# Mutating a minibinder against a YCII-related domain

The surface this minibinder covered was a helical patch where prolines and alanines lay among charged side chains. It belonged to a YCII-related domain-containing protein from Actinomycetes. All structures and binding effects described here were computed, not measured.

Target sequence: MYRLLQAWSRDPPYGRRMIVVELTFTATPERLAARPAHRAYLTRLRDEGALLAAGPWADDSGALLVFTADRDAVEQILDTDPYYRTAGVEVTAVRDWRPVVER

Starting binder, 89 residues: MNLEEMTIEELLREAERLRQELIRRGIKPDERDFFNEEMRDLYEMVRELRRRQREEGAENEGVQRFEELVRAAARAIIEIALDTREEMR

This is the structural model for those sequences.
């Protein structure tokens, strides 16, 4: 038990720090208009290694974004993209996440 | 081509021209569906923008912000289309 808890505190070779951002949506024309540019920016972030994955829940009630960038970089990303301040988009969580099981 | 200087009508024409070119080159069905849906949404957003300009005034701050979103959407669709074309060779 004690050794397993200590092993989980070690830095793994793939990194242990991710930032998870949760969004909630309401239907507005503004959100739909802002979405193409937002998705293009997310694609660039993925290509640059800052974003692991992003997408809406199946019912389109919100979204989950998982960043591999550190918290300061994620806060800058959220400030840069106007999507997060668009009517119909609300950021409901920005949380540190430490995966202990990964592919 | 300077997308920042194009009118919304010019952006719509360019996005539509690229969509048609990609279809002629045989893009994958999921990519075709993506561009078809994005163009439909873009036309609807331009209609809504023009409605707001008529009813609320073109100088209204909310209308101007919405116009900026619509322009950004059109430019993003064009950029994605250009990237898709480059990958098709």
């Amino acid at each position: 038990m004690y050794r397993l808890l200590q092993a989980w505190s070690r830095d793994p070779p793939y990194g242990r720090r991710m930032i998870v951002v949760e969004l909630t949506f309401t239907a507005t024309p503004e959100r739909l208009a802002a979405r193409p540019a937002h998705r293009a920016y997310l694609t660039r972030l993925r290509d640059e290694g800052a974003l692991l994955a992003a997408g809406p829940w199946a019912d389109d009630s919100g979204a989950l974004l998982v960043f591999t960038a550190d918290r300061d970089a994620v806060e800058q990303i959220l400030d840069t993209d106007p999507y997060y301040r668009t009517a119909g988009v609300e950021v409901t969580a920005v949380r540190d996440w430490r995966p202990v099981v990964e592919r | 081509m300077n997308l920042e200087e194009m009118t919304i009508e010019e952006l719509l024409r360019e996005a539509e021209r690229l969509r048609q070119e990609l279809i002629r080159r045989g893009i994958k069905p999921d990519e075709r569906d993506f561009f078809n849906e994005e163009m439909r949404d873009l036309y609807e957003m331009v209609r809504e923008l023009r409605r707001r300009q008529r009813e609320e005034g073109a100088e209204n701050e909310g209308v101007q912000r919405f116009e900026e979103l619509v322009r950004a959407a059109a430019r993003a669709i064009i950029e994605i289309a250009l990237d898709t074309r480059e990958e098709m060779r």

At the start, the binder's second helix placed M45 and R52 against the target, and its third helix contributed F66, L69, A73 and A76. Each mutant was compared with the parent, meaning the best design up to that point.

## A73→R

Binder A73, on the third helix, rested against target P36. Arginine there gave a predicted loss and was dropped. The complex could not be modelled reliably, so trouble fitting the long side chain into this arrangement was only a possible cause.

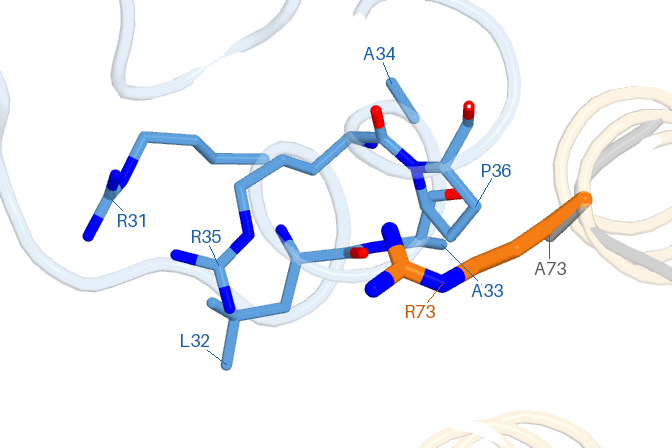
A73→R laid onto the parent's pose near target A33, R35 and P36, with the old side chain gray, the new one orange and target residues blue. Throughout, dashed lines are the polar contacts of just the one model drawn; some don't hold up in repeat predictions, and the text doesn't count them.

## F66→E

The ring of binder F66, also on the third helix, covered target P29, E30 and A33. Glutamate brought a predicted gain, and this mutant became the parent.

E66 kept only the P29 contact, and the binder shifted. Its D30 formed a salt bridge with target R46, and its F34 met target P36 and R39. Binder R52, L69 and A73 let go of target E30, A34 and P36, respectively. The benefit may have come from this repositioning more than from the glutamate's own contact.

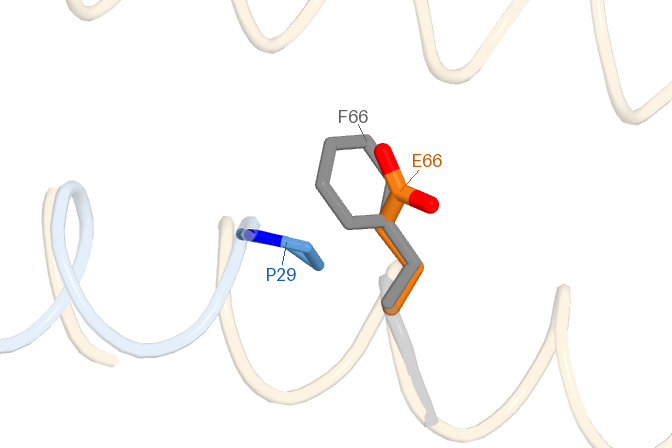
F66→E beside target P29, with the old binder laid onto the new pose.

## E37→D and L69→F

Binder E37, on the second helix, formed a salt bridge with target R39, while binder L69 lay against target P29, E30 and A33. Shortening the acid and enlarging the leucine together produced a large predicted loss. No dependable pose emerged, and the two effects could not be separated.

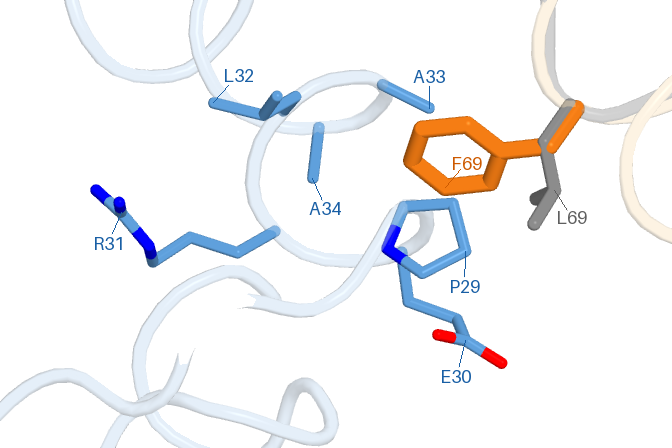
L69→F overlaid on the parent's pose near target P29, E30 and A33.

## F34→W

On the second helix, binder F34 touched target P36 and R39. With tryptophan the prediction was essentially unchanged, so phenylalanine stayed. W34 contacted R39 but not P36, suggesting that the larger ring added no useful surface.

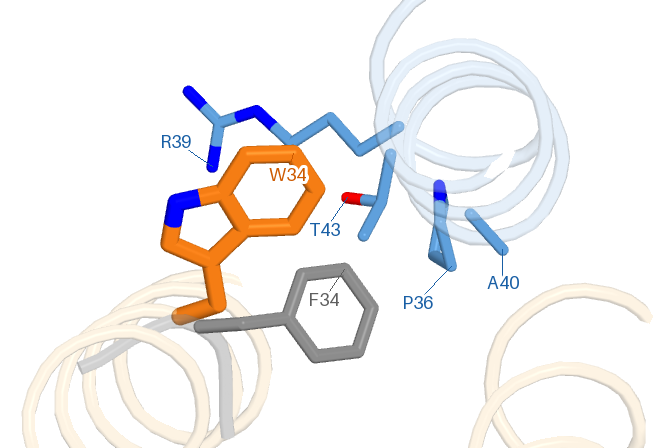
F34→W with target P36, R39, A40 and T43.

## D30→W and E38→W

Two acids on the binder's second helix became tryptophans. D30 had paired with target R46, and E38 had bridged target R35 and R39 while touching P36. The result was a predicted loss, and the parent stood.

W30 found no stable partner, whereas W38 lay against target P36 and R39. Binder E37 picked up target R35, but binder F34 lost P36, and E66 and L69 lost P29. Aromatic contact probably made a poor substitute for charge pairing, though neither mutation was tested alone.

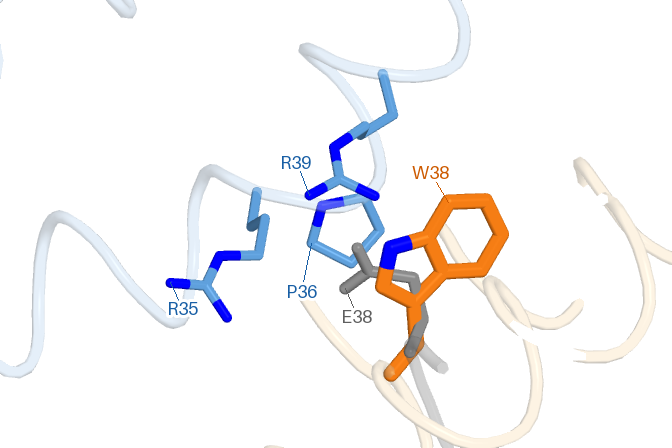
E38→W with target R35, P36 and R39.

## A73→K

In the parent's shifted pose, binder A73 sat against target A33. Lysine earned a predicted gain and was carried forward.

K73 hydrogen-bonded to the backbone of target L32 and lay along L32, A33 and P36, while binder M45 traded target A33 for P29. Lysine offers a flexible hydrocarbon stem tipped with a hydrogen-bond donor, which apparently outweighed the nearby positive charge of target R35. Arginine's earlier loss might have reflected its bulkier tip or the different parent.

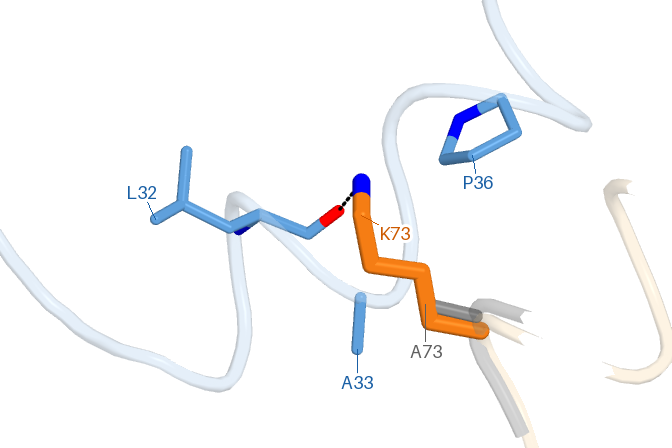
A73→K with target L32, A33 and P36.

## A76→I

Binder A76, on the third helix, only grazed target P36. Replacing it with isoleucine caused a large predicted loss, so the parent was kept. The binder could not be placed with confidence, leaving no contacts to explain the result.

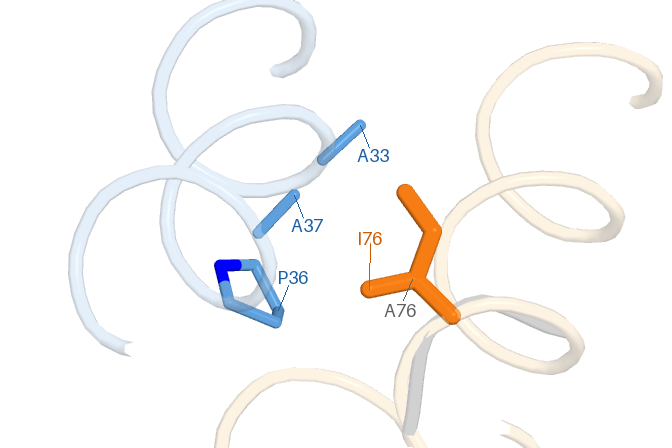
A76→I superimposed on the parent's pose near target A33, P36 and A37.

## E66→L and A76→I

This mutant combined the same isoleucine with leucine at binder position 66. In the parent, E66 merely brushed target P29, as A76 did P36. The pair delivered a predicted gain and became the new parent.

L66 settled against target P29, and I76 against P36 and A37. Proline rings and alanine methyl groups are natural partners for aliphatic side chains. Since A76→I alone had fared badly, L66 made the difference in that setting, perhaps by anchoring one end of the helix. Whether I76 added anything was unresolved, because E66→L was never tried alone.

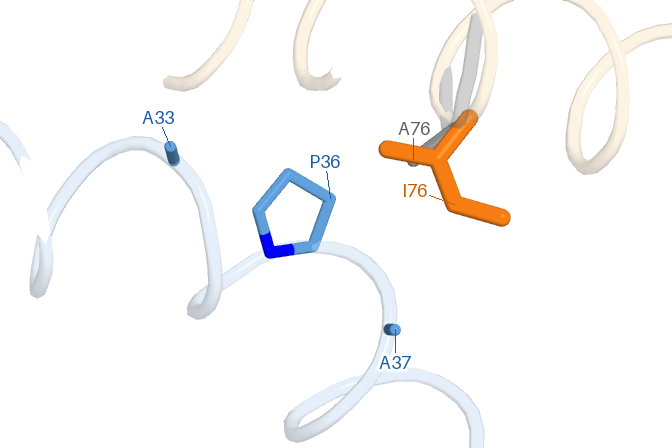
A76→I in the double mutant, with target A33, P36 and A37.

## L69→V

Binder L69 spanned target P29, E30 and A33 from the third helix. A large predicted loss followed its replacement with valine. V69 reached only P29, so it was probably too short to fill the space, and valine also suits helices less well.

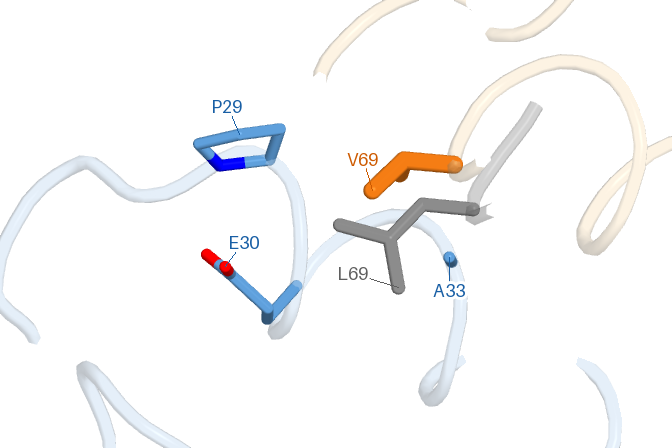
L69→V with target P29, E30 and A33.

## F34→L

Leucine replaced binder F34, whose ring lay against target P36 and R39. The predicted effect was about neutral, and the parent was retained. L34 kept only R39, while binder K73 gained contact with P36. Together with the tryptophan result, this suggested a position tolerant of different hydrophobic shapes.

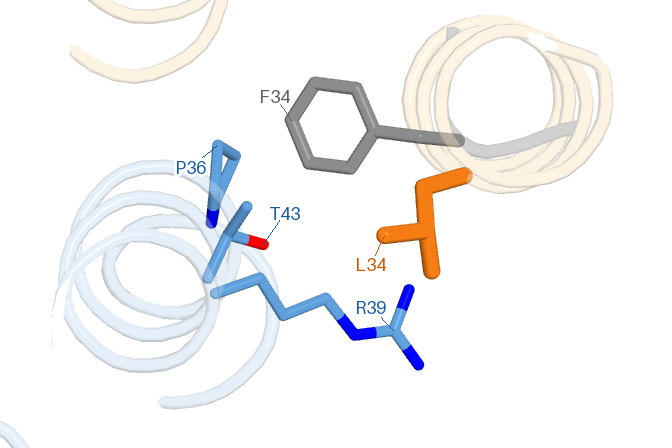
F34→L with target P36, R39 and T43.

## L66→P

Binder L66, which leaned on target P29, was changed to proline. This mutant suffered a large predicted loss.

P66 still touched P29, but the binder moved. Its F34 left target P36 and R39, and its E38 lost the bridge to R35. Binder E48 met target A27, and binder E44 met target L32 while approaching the like-charged D60. Proline lacks a backbone amide hydrogen and may have distorted the third helix.

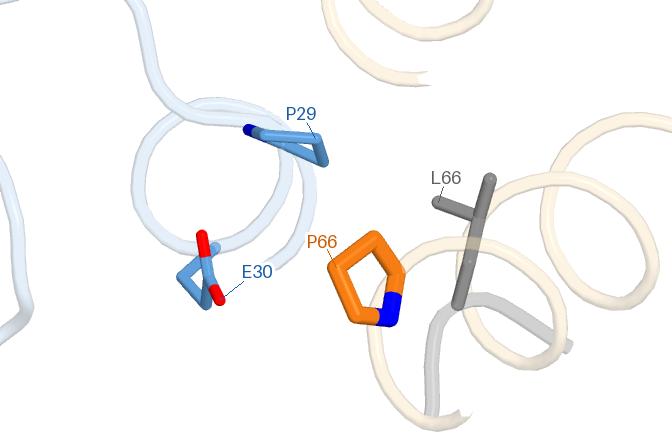
L66→P with target P29 and E30.

## I80→Y

Farther along the third helix, binder I80 contacted target P36 and A40. Tyrosine led to a large predicted loss. No trustworthy arrangement was found, though a long, rigid ring could plausibly have crowded this spot.

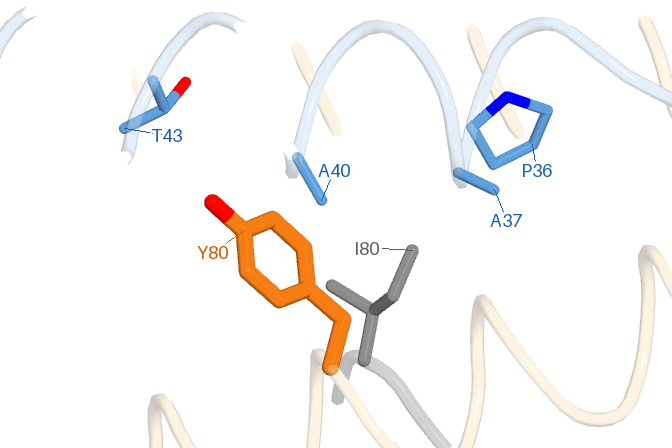
I80→Y with target P36, A37, A40 and T43.

## M45→A

Binder M45 reached from the second helix to target P29 and L32. Trimming it to alanine resulted in a large predicted loss. A45 made only glancing contact with L32, so the likely cause was the missing hydrophobic packing.

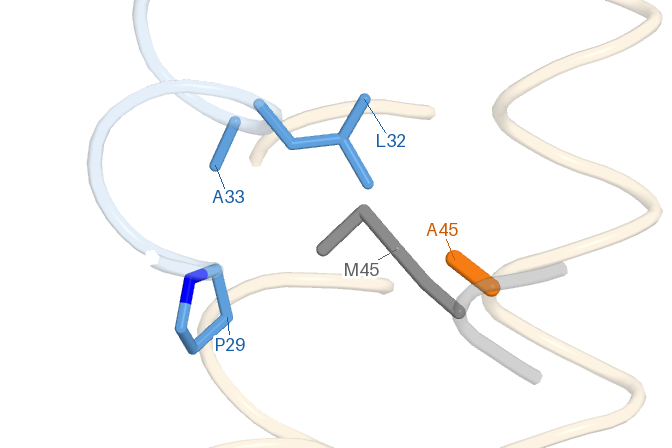
M45→A with target P29, L32 and A33.

## E38→Q

Binder E38 held salt bridges to target R35 and R39 and touched P36. For glutamine, the predicted loss was large. The pose became uncertain, but because glutamine keeps roughly the same size without the charge, the comparison pointed to the salt bridges as important.

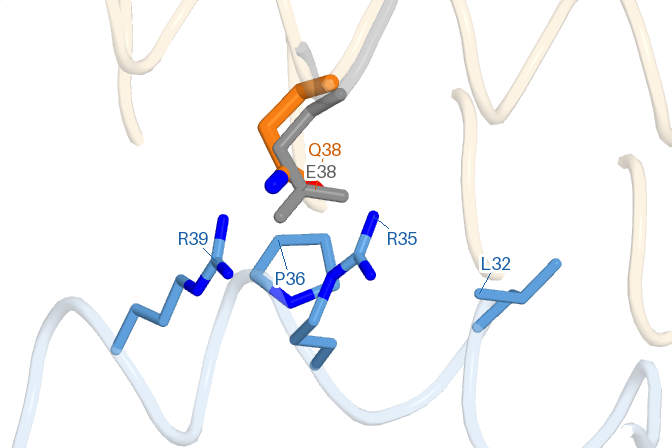
E38→Q laid onto the parent's pose near target R35, P36 and R39.

## L69→F

Phenylalanine was now tried by itself in place of binder L69, the residue covering target P29, E30 and A33. It gave a large predicted loss, with no reliable model of the complex. Alongside valine, this suggested a close fit that accepted neither a shorter branch nor a larger ring.

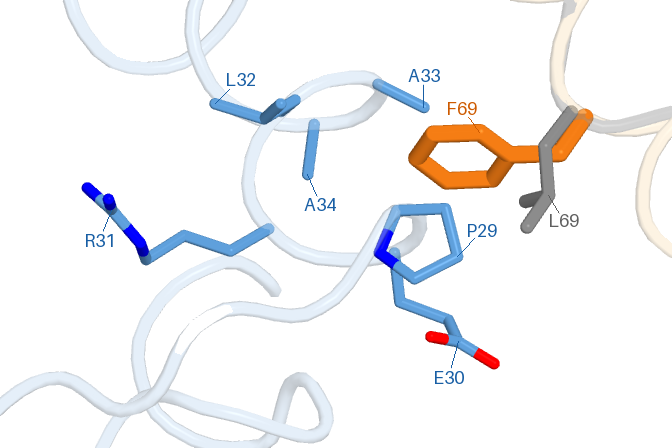
L69→F alone, overlaid on the parent's pose near target P29, E30 and A33.

## E38→Y and L66→I

Tyrosine replaced binder E38, the partner of target R35, P36 and R39, and isoleucine replaced binder L66 beside target P29. Together they incurred a large predicted loss, and the binder's placement was unclear. Removing the charge could have been enough, judging from E38→Q, but isoleucine's share was unknown.

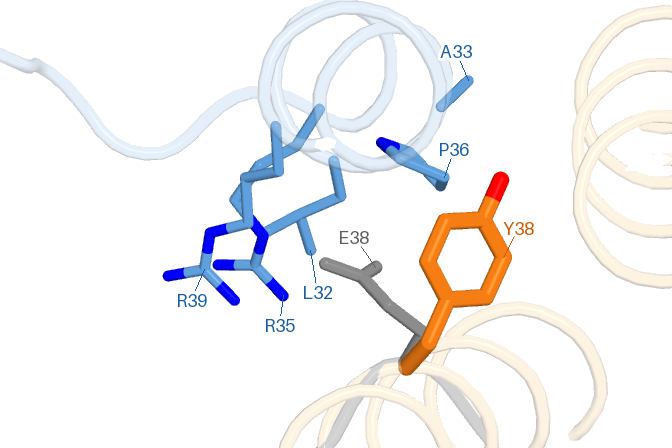
E38→Y superimposed on the parent's pose near target R35, P36 and R39.

## E37→R

Binder E37 was paired with target R39. Reversing its charge with arginine brought a large predicted loss. R37 made no lasting target contact, and the pose shifted. Binder E38 and R65 lost their salt bridges to target R39 and E30, respectively, and binder I77 left target P36. Repulsion from the target's arginines was a plausible trigger.

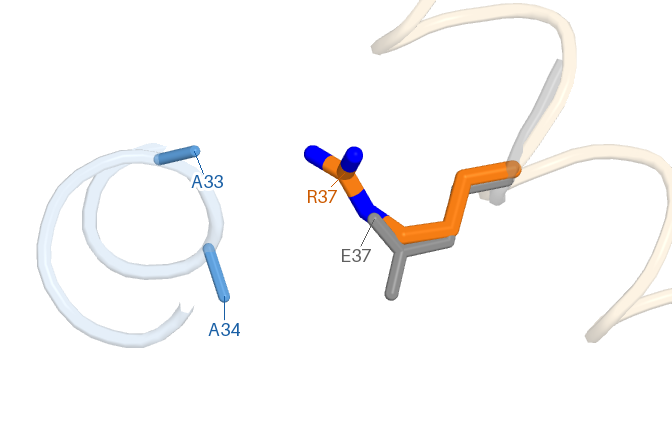
E37→R with target A33 and A34, the old binder laid onto the new pose.

## E37→R and L69→A

The same reversal of binder E37, opposite target R39, was combined with alanine in place of binder L69, which touched target P29, E30 and A33. The outcome was a large predicted loss without a convincing pose. E37→R had been damaging alone, so this said little about alanine itself.

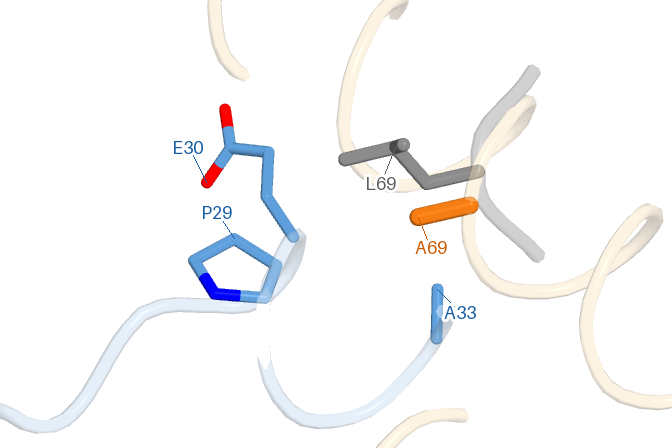
L69→A with target P29, E30 and A33.

## M45→R

Arginine took the place of binder M45 against target P29 and L32. A large predicted loss resulted, and the binding geometry could not be settled. Taken with M45→A, it suggested that the site needed both reach and nonpolar character.

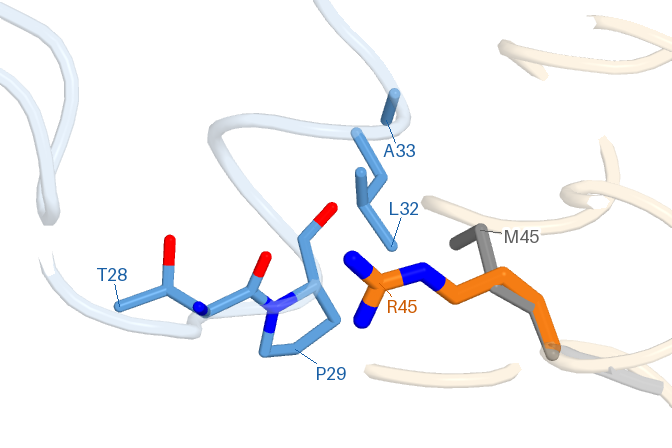
M45→R laid onto the parent's pose near target P29, L32 and A33.

## The final design and what the target favored

The best design was the parent established by E66→L and A76→I. It differed from the start by F66→L, A73→K and A76→I, and showed a large predicted gain over it, with a confidently modelled interface.

Final sequence: MNLEEMTIEELLREAERLRQELIRRGIKPDERDFFNEEMRDLYEMVRELRRRQREEGAENEGVQRLEELVRAKARIIIEIALDTREEMR

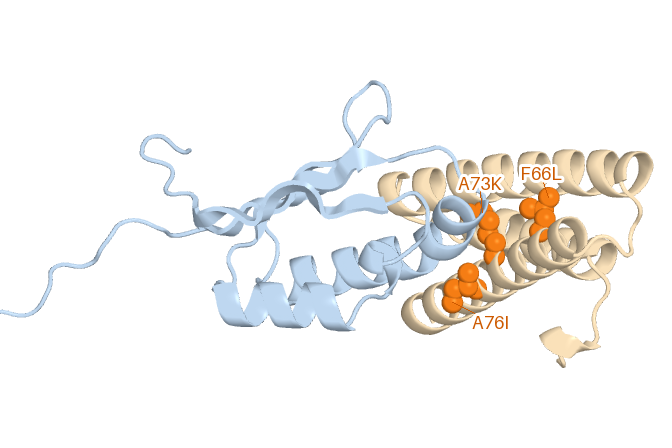
The whole final complex, with the target pale blue, the binder pale orange and the side chains that differ from the start as orange spheres.

The predictions favored a binder that covered the target's prolines and alanines with well-fitted, nonaromatic hydrophobic side chains. Binder M45, L66 and L69 gathered around target P29, while I76, I77 and I80 surrounded target P36. Between them, binder K73 reached the backbone of target L32. I76 was favored only in company with L66, whereas binder position 34 accepted phenylalanine, tryptophan or leucine.

Beside this nonpolar strip, the models preferred complementary charges. Binder E37, E38 and D41 faced target R35 and R39, and binder R65 paired with target E30. On the binder, the predictions argued against neutralizing E38, reversing the charge of E37, shortening or charging M45, resizing L69, and placing proline at 66 or tyrosine at 80.